Mutations in a nanobody designed against a PqqD family protein

Target, a PqqD family protein from an Alphaproteobacteria bacterium: MALLRRNPDMTVTTLEDGTFVVDPSTQAIFYLDTLAGGVWTALAEPMSAADLEALLLDAFPDRPRDTIIADLTALLRSMTERGLLLTSSD

Starting nanobody, numbered sequentially along the chain: QVKLQQSGGGLVQPGGSLRLSCAASESVLFFYAWGWYRQAPGNQRELVATIINEELINYADSVKGRFTISRDNAKNTVYLQMNNLEPGDTAVYYCNLQNVRLLRPGEDYWGQGTQVTVSS

This is the structural model for those sequences.
């Protein structure tokens, strides 16, 4: 189905307090928490949302599954709306 | 909950300098970005400068090389040093704290604004 991928125009900066993504065209700054960082790392190669969900459920076994699913859904929407992620249609 | 108190500003001749300050009523969490914005009459509010963690600093093209944003974590304060001021810098300046989290971002906070007037 649709694949998600990193927007290659985004700049990633790792600071003492965590990892931040900057959109150089708008100067917008976004903090990547643990889950968002996991999504970003996994998308070194394009993946479907379903494959991402499966991967992250496996990567965070100590977190409740329903919480991961809900947060991932909202996170992918937020990241796509802000231009951090791109979608490719089949 | 967080209150932002601005100080500085005023009337200055072209070529002059001013320093704006903005103090937060509480400690600022690391996922907040400080910003300075300005709004001249009849214009939209525009970004002037932002700073997070002293390593991520951005300026609007119109102020690069003339303005410097900095912060003092111990005082919960952000500063804007404005040098070589021009009449086009005349505006009300607002400081802001913006939550940069992707999920459940909290509210942004705004200072009350301070007038900067550069008169020839």
């Amino acid at each position: 189905m649709a694949l998600l991928r990193r927007n290659p125009d985004m700049t990633v900066t790792t600071l003492e307090d965590g990892t931040f993504v900057v959109d150089p065209s708008t100067q917008a700054i976004f903090y990547l928490d643990t889950l968002a960082g996991g999504v970003w790392t996994a998308l070194a190669e394009p993946m479907s949302a379903a494959d991402l969900e499966a991967l992250l459920l496996d990567a965070f076994p100590d977190r409740p599954r329903d919480t991961i699913i809900a947060d991932l859904t909202a996170l992918l929407r937020s990241m796509t709306e802000r231009g951090l992620l791109l979608t490719s249609s089949d | 909950q967080v209150k932002l108190q601005q100080s500085g500003g005023g009337l200055v001749q072209p070529g002059g300098s001013l320093r704006l300050s903005c103090a937060a009523s509480e400690s600022v969490l690391f996922f907040y970005a400080w910003g300075w914005y300005r709004q001249a009459p009849g214009n939209q509010r525009e970004l002037v400068a932002t700073i997070i963690n002293e390593e991520l600093i951005n300026y609007a093209d119109s102020v690069k090389g003339r303005f410097t944003i900095s912060r003092d974590n111990a005082k919960n304060t952000v500063y804007l040093q404005m040098n070589n001021l021009e009449p086009g810098d005349t505006a009300v300046y607002y400081c802001n704290l913006q939550n940069v989290r992707l999920l459940r971002p909290g509210e942004d906070y705004w200072g009350q604004g301070t007038q900067v007037t550069v008169s020839s």

Every structure and change in binding described here was computationally predicted, and none was measured.

1. I52N/E55D changed the binder's CDR2, where Ile52 packed against target Phe20 and Ile29, and Glu55 against target Leu15. The variant was predicted to bind far worse than the starting design, which remained the running best. It could not be placed reliably on the target. Short polar side chains probably suited these hydrophobic strand residues poorly.

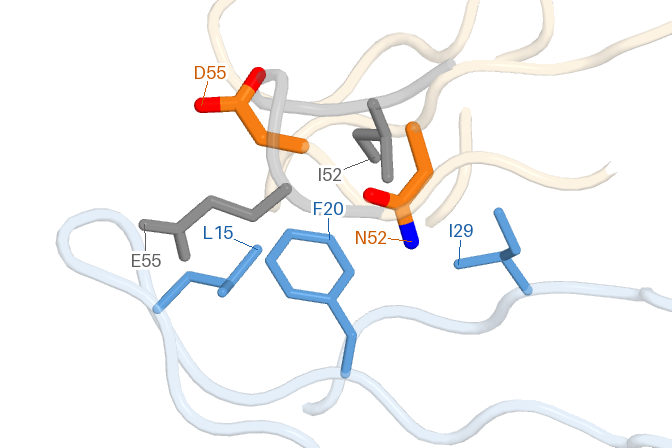
I52N/E55D overlaid on the earlier pose near target Leu15, Phe20 and Ile29, with old side chains gray, new ones orange and target residues blue. Only one of the repeated predictions is pictured each time, with dashes for its possible hydrogen bonds; only those that persist from model to model count as bonds in the text.

2. I52L/N53S replaced Ile52 again, along with Asn53, which hydrogen-bonded to target Asp17. The pair was predicted to be beneficial and became the running best. Leu52 packed on target Phe20, while Ser53 gave up the hydrogen bond and only grazed target Leu15. Leucine's shape may have fitted better, but the contacts did not explain the gain.

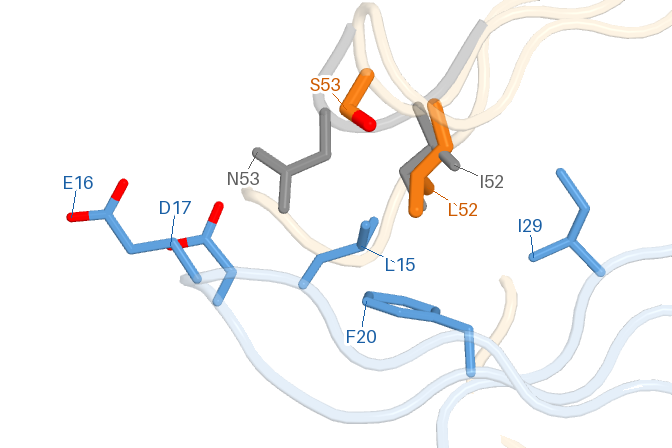
I52L/N53S beside target Leu15, Asp17, Phe20 and Ile29.

3. R101Y/L102D altered CDR3. Arg101 brushed target Tyr31 and Arg82; Leu102 packed among target Phe30, Leu75, Met79 and Leu84, its backbone hydrogen-bonding to target Ser78. Predicted binding was far worse, and no dependable pose emerged. The cost of burying aspartate's charge in a hydrophobic pocket was a likely cause.

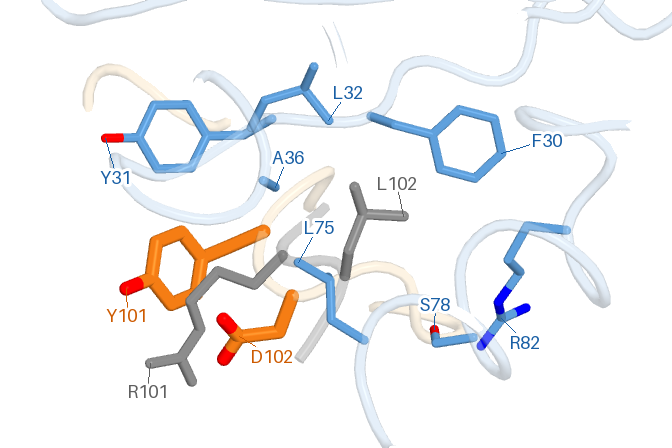
R101Y/L102D near target Phe30, Tyr31, Leu75, Ser78 and Arg82.

4. S53W/Y59W put tryptophans in place of Ser53, which skimmed target Leu15, and Tyr59, which had no consistent contact. This was predicted to be strongly deleterious. Trp53 lay against target Leu15 and Asp17, and Trp59 stayed off the target. The added contact did not ensure a better fit; either bulky ring may have strained CDR2.

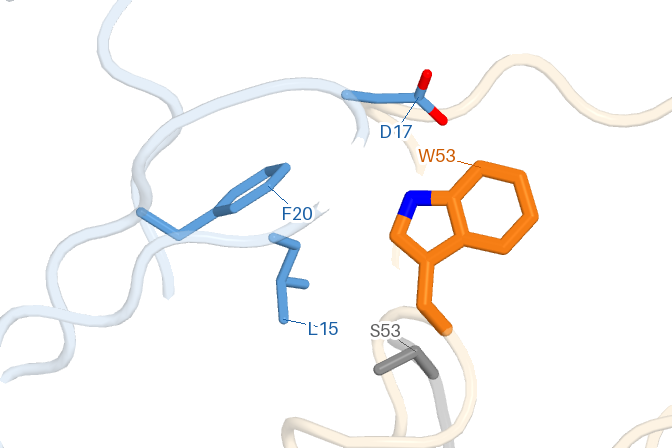
S53W beside target Leu15, Asp17 and Phe20.

5. Y59F/V100T changed the noncontacting Tyr59 and CDR3's Val100, which packed on target Phe20, Ile29 and Tyr31 and shared a backbone hydrogen bond with that tyrosine. Predicted to bind better, this variant became the running best. Thr100 kept the bond and packed on target Ile29 and Phe30, binder Phe31 met target Tyr31, and Phe59 made no steady contact. Threonine may have preserved valine's compact, strand-friendly shape while better suiting a partly polar site.

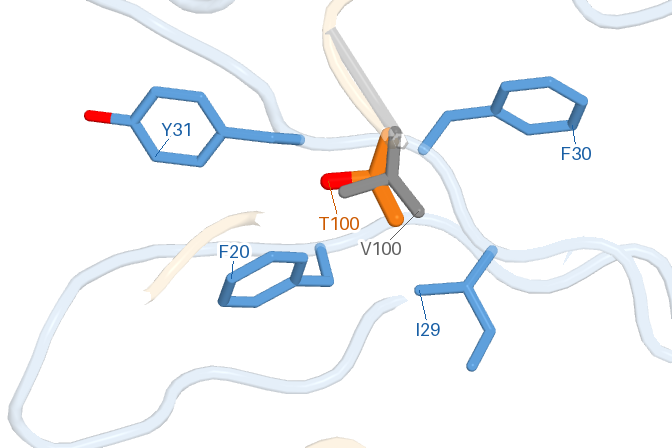
V100T beside target Phe20, Ile29, Phe30 and Tyr31.

6. L52I/D108E restored isoleucine where Leu52 now touched target Phe20 and Ile29, and lengthened CDR3's noncontacting Asp108. The combination was predicted to be deleterious. Ile52 kept the same partners and Glu108 found none, but binder Arg104 lost its salt bridge to target Asp71. That loss may have mattered, though either mutation could have caused it.

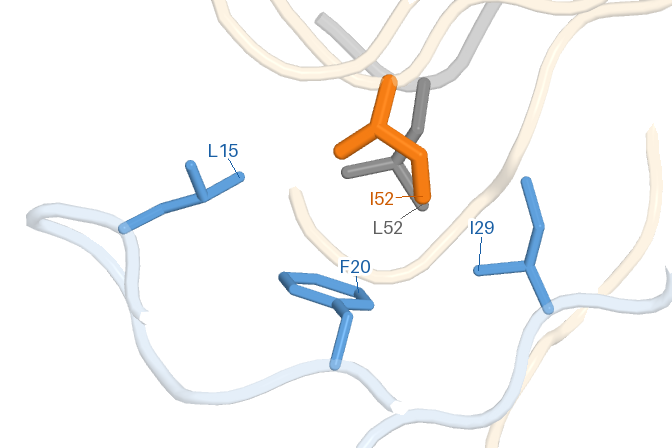
L52I beside target Leu15, Phe20 and Ile29.

7. A33I/L102V enlarged CDR1's Ala33, which just reached target Ile29, and shortened the pocket-filling Leu102. The variant was predicted to bind worse. Ile33 packed on target Ile29, while Val102 retained target Phe30 and Leu75 but lost Met79 and Leu84. Valine was probably too short to fill the pocket.

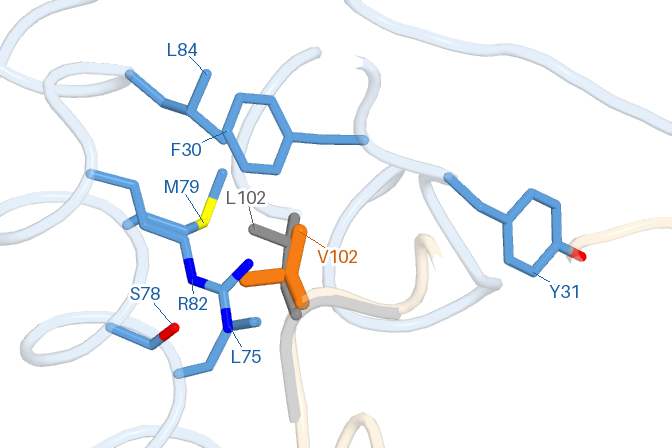
L102V among target Phe30, Leu75, Ser78, Met79 and Leu84.

8. L102A/L103H replaced Leu102 and its neighbor Leu103, which rested on the target helix at Asp71, Ala74 and Leu75. The predicted effect was strongly deleterious. Ala102 made backbone hydrogen bonds to target Tyr31 and Ser78 but lost its packing, and His103 no longer touched target Ala74. The backbone bonds apparently could not make up for lost hydrophobic contact.

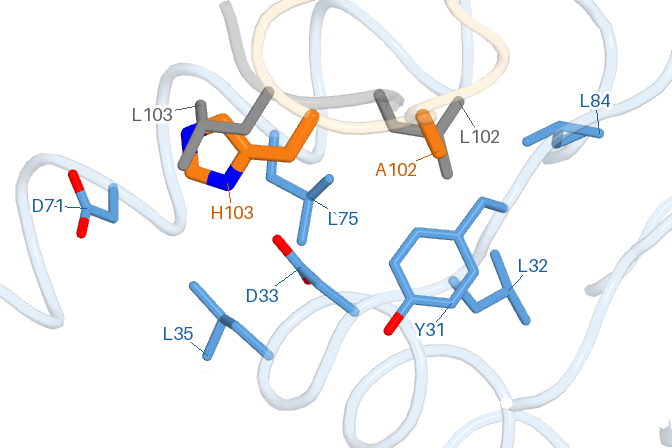
L102A/L103H near target Tyr31, Asp71, Leu75 and Leu84.

9. N58K/F59Y changed CDR2's Asn58, which packed on and hydrogen-bonded to target Gln27, and the noncontacting Phe59. The pair was predicted to be neutral and was not kept. Lys58 retained the packing without the bond, and Tyr59 had no steady partner. The asparagine's hydrogen bond therefore seemed dispensable.

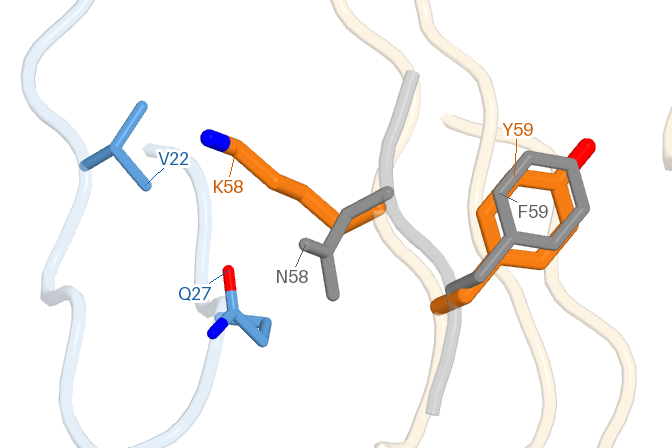
N58K/F59Y near target Val22 and Gln27.

10. L29A/N58L trimmed CDR1's Leu29, which had no lasting target contact, and replaced Asn58 beside target Gln27. Binding was predicted to improve, making this the running best. Leu58 packed on target Gln27 and Ile29, the latter no longer touching binder Leu52, and the backbone of binder Phe59 hydrogen-bonded to target Gln27. Leucine plausibly extended the hydrophobic contact across the strands, although an indirect effect of the noncontacting Ala29 remained possible.

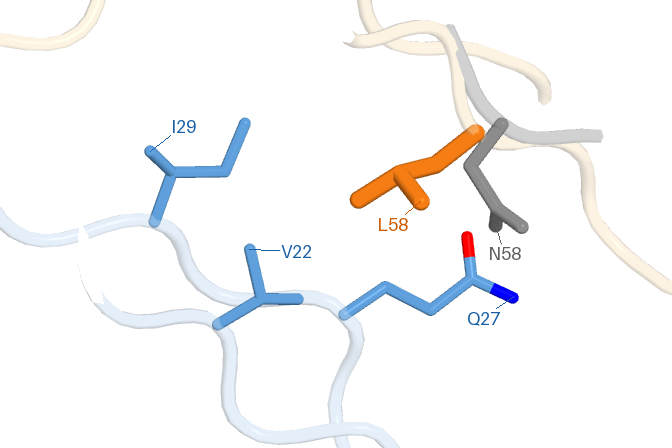
N58L beside target Val22, Gln27 and Ile29.

11. A29P/F59Y changed the noncontacting Ala29 and Phe59, whose backbone bonded to target Gln27. Predicted binding was essentially unchanged, so the running best stood. Pro29 stayed off the target and Tyr59 kept the bond, as expected for a main-chain interaction.

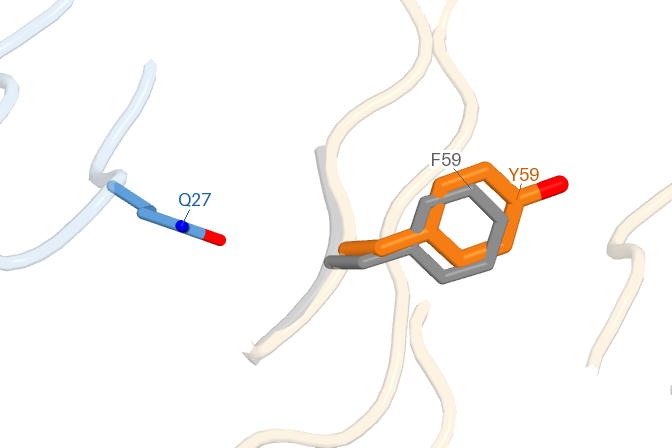
F59Y beside target Gln27.

12. E55G/L103A removed Glu55's side chain from target Leu15 and most of Leu103's from target Asp71, Ala74 and Leu75. This variant was predicted to bind far worse. Its pose was uncertain, perhaps because packing had been stripped from the strands and the helix at once.

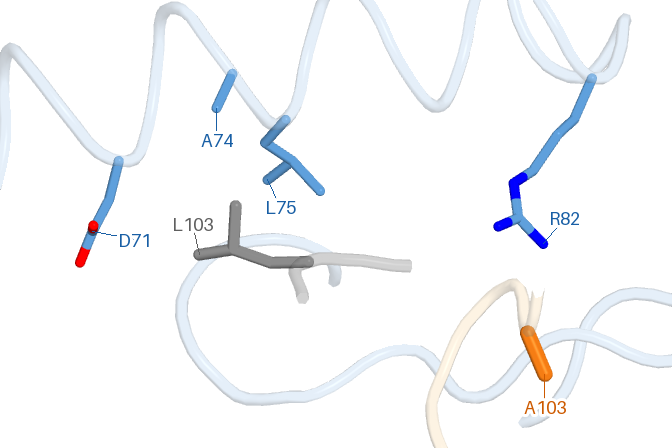
L103A overlaid on the earlier pose near target Asp71, Ala74, Leu75 and Arg82.

13. F30R/L103Y replaced the binder's CDR1 Phe30, which packed on target Asp17, Phe20 and Tyr31, and Leu103 on the target helix. The mutations were predicted to be deleterious. Arg30 hydrogen-bonded to target Tyr31 and the Asp17 backbone but lost target Phe20. Tyr103 kept the helix contacts and added packing and a hydrogen bond with target Asp33. The new polar bonds may not have repaid the cost of shedding water and losing aromatic packing.

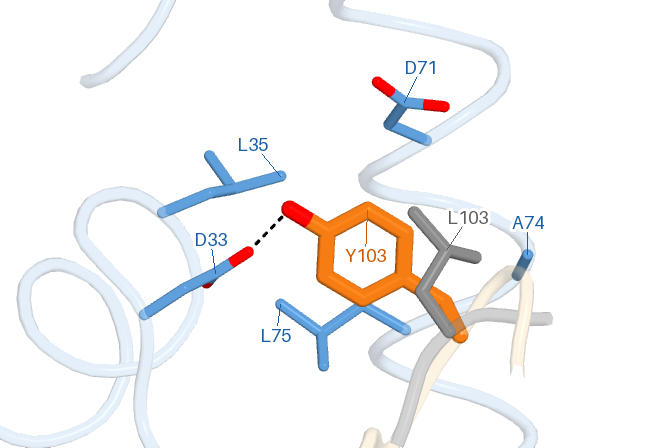
L103Y beside target Asp33, Asp71, Ala74 and Leu75.

14. L58Y/F59T changed Leu58, lying on target Gln27 and Ile29, and Phe59, bonded to that glutamine through its backbone. The predicted result was neutral, and neither mutation was kept. Tyr58 touched only target Gln27, and Thr59 lost the bond. Binder Leu52 regained target Ile29, which may have compensated.

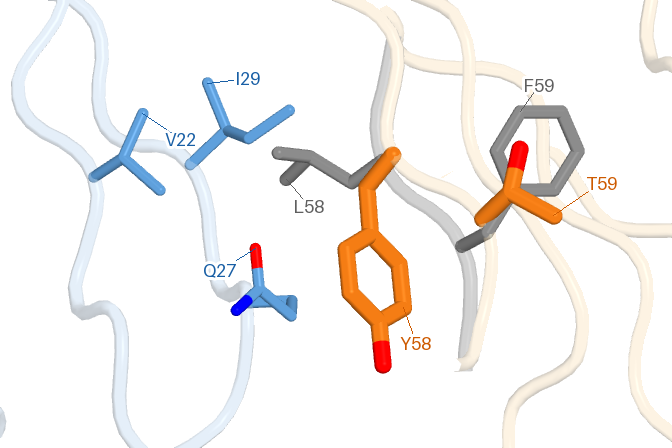
L58Y/F59T near target Val22, Gln27 and Ile29.

15. F31L/L58P replaced the binder's CDR1 Phe31, which packed on target Tyr31, and Leu58 on target Gln27 and Ile29. A large loss of binding was predicted. Leu31 touched target Phe20 and Tyr31, and Pro58 kept leucine's partners, so the contacts offered no explanation. Proline may have distorted the binder's strand, or the aromatic ring at position 31 may have mattered.

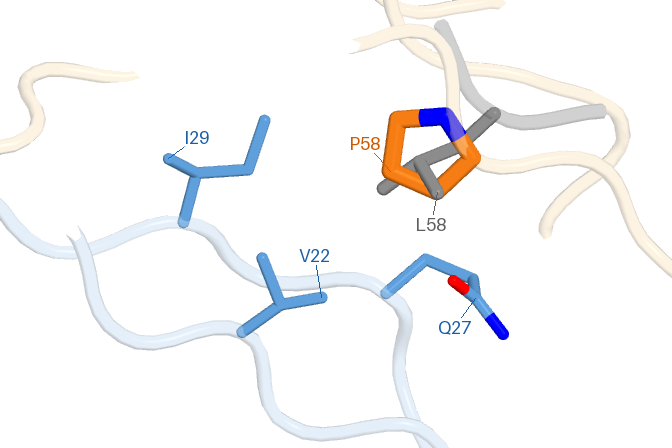
L58P beside target Val22, Gln27 and Ile29.

16. F31Y/S53A added a hydroxyl to binder Phe31, against target Tyr31, and removed one from Ser53, at the fringe of target Leu15. The variant was predicted to be neutral and was set aside. Both new residues kept those contacts, although binder Leu56 lost target Leu15. Neither hydroxyl appeared important.

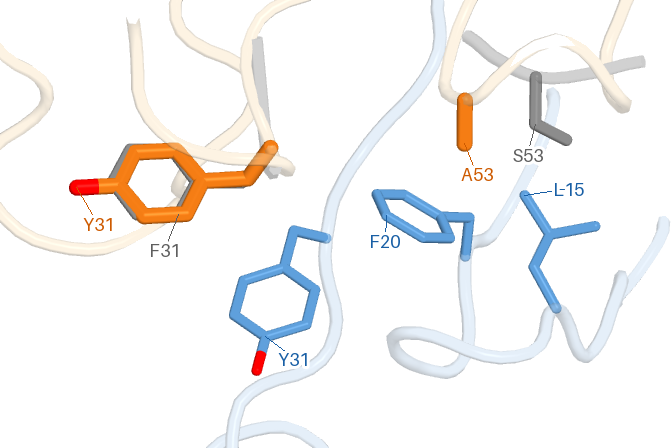
F31Y/S53A near target Leu15, Phe20 and Tyr31.

17. E55P/T100I changed Glu55, on target Leu15, and Thr100, which packed on target Ile29 and Phe30 and bonded to the target Tyr31 backbone. The prediction was for worse binding. Pro55 kept its contact, and Ile100 kept the bond while packing on target Phe20, Ile29 and Tyr31. However, binder Phe30 lost target Phe20, binder Phe31 lost target Tyr31, and binder Phe59 lost its hydrogen bond. The larger isoleucine may have crowded CDR1, or proline may have reshaped CDR2.

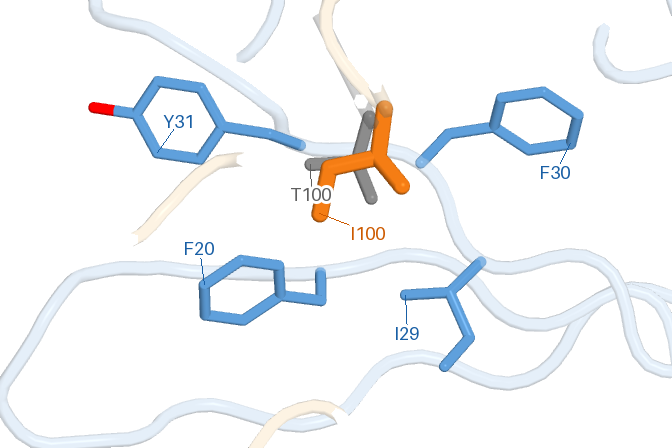
T100I beside target Phe20, Ile29, Phe30 and Tyr31.

18. L56I/R104L replaced CDR2's Leu56, which packed on target Leu15, Val22 and Ile29, and CDR3's Arg104, salt-bridged to target Asp71. This pair was predicted to be deleterious. Ile56 shifted to target Thr13, Phe20 and Ile29, and Leu104 had no steady contact. As in variant 6, loss of the salt bridge was a plausible contributor.

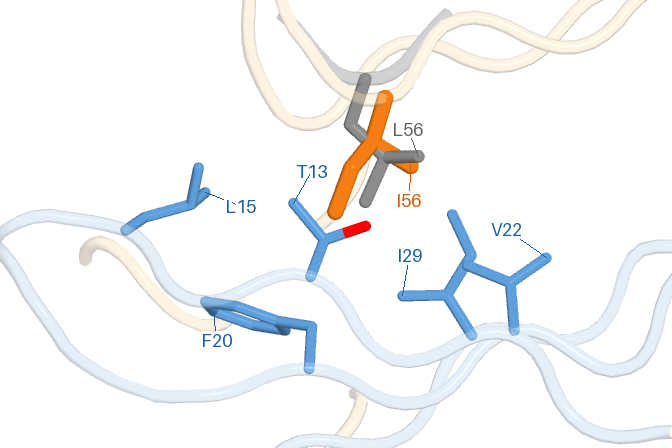
L56I among target Thr13, Leu15, Phe20, Val22 and Ile29.

19. F30Y/T100N changed binder Phe30, on target Asp17, Phe20 and Tyr31, and Thr100, on target Ile29, Phe30 and Tyr31. The variant was predicted to bind far worse. Tyr30 hydrogen-bonded to target Tyr31 but lost target Phe20, while Asn100 kept threonine's contacts. Lost aromatic packing and asparagine's weaker preference for strand geometry could each have contributed.

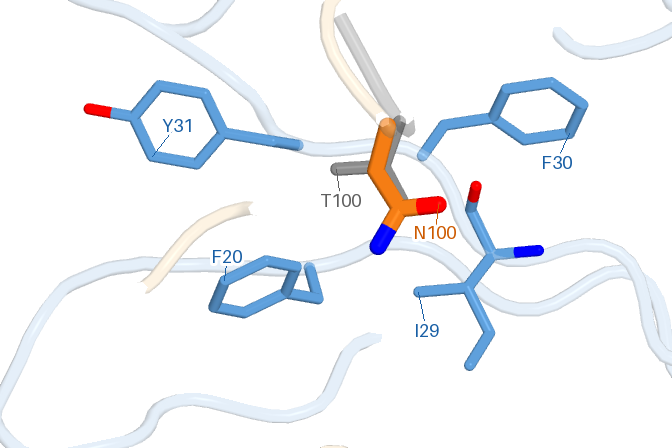
T100N beside target Phe20, Ile29, Phe30 and Tyr31.

The overall best was variant 10, carrying L29A/I52L/N53S/N58L/Y59F/V100T. It had a confidently modelled interface and was predicted to bind far better than the starting design.

Final sequence: QVKLQQSGGGLVQPGGSLRLSCAASESVAFFYAWGWYRQAPGNQRELVATILSEELILFADSVKGRFTISRDNAKNTVYLQMNNLEPGDTAVYYCNLQNTRLLRPGEDYWGQGTQVTVSS

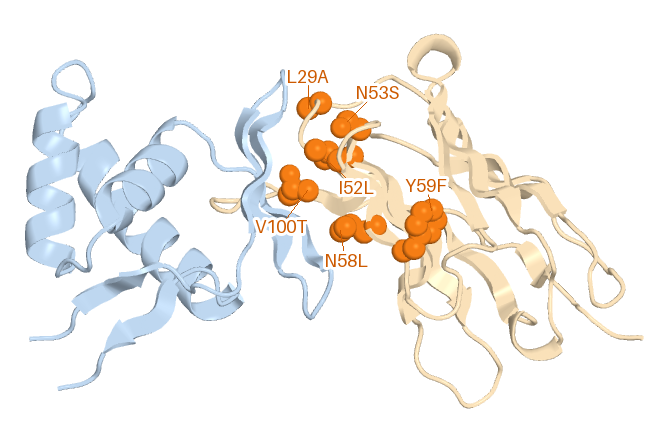
The final complex, with the target pale blue, the binder pale orange and side chains that differ from the start as orange spheres.

Because mutations came in pairs, the preferences at single positions remained inferences. The predictions favored hydrophobic coverage of the target's strands: binder Leu52, Leu56 and Leu58 over target Leu15, Phe20, Val22, Gln27 and Ile29, with binder Glu55 retained against target Leu15. In CDR1 they favored phenylalanine at 30, reaching target Phe20, and an aromatic ring at 31, against target Tyr31.

In CDR3 they favored a compact threonine at 100, bonded to the target Tyr31 backbone; leucine at 102, filling the pocket at target Phe30, Met79 and Leu84; leucine at 103, on the helix at target Ala74 and Leu75; and arginine at 104, paired with target Asp71. Binder position 53 suited small residues, while 29 and 59 tolerated several side chains.

The predictions argued against variants that shrank or charged Leu102, replaced Leu103, made position 52 polar, put proline at 55 or 58, or put tryptophans at 53 and 59. Extra hydrogen bonds did not rescue predicted binding when hydrophobic packing was lost.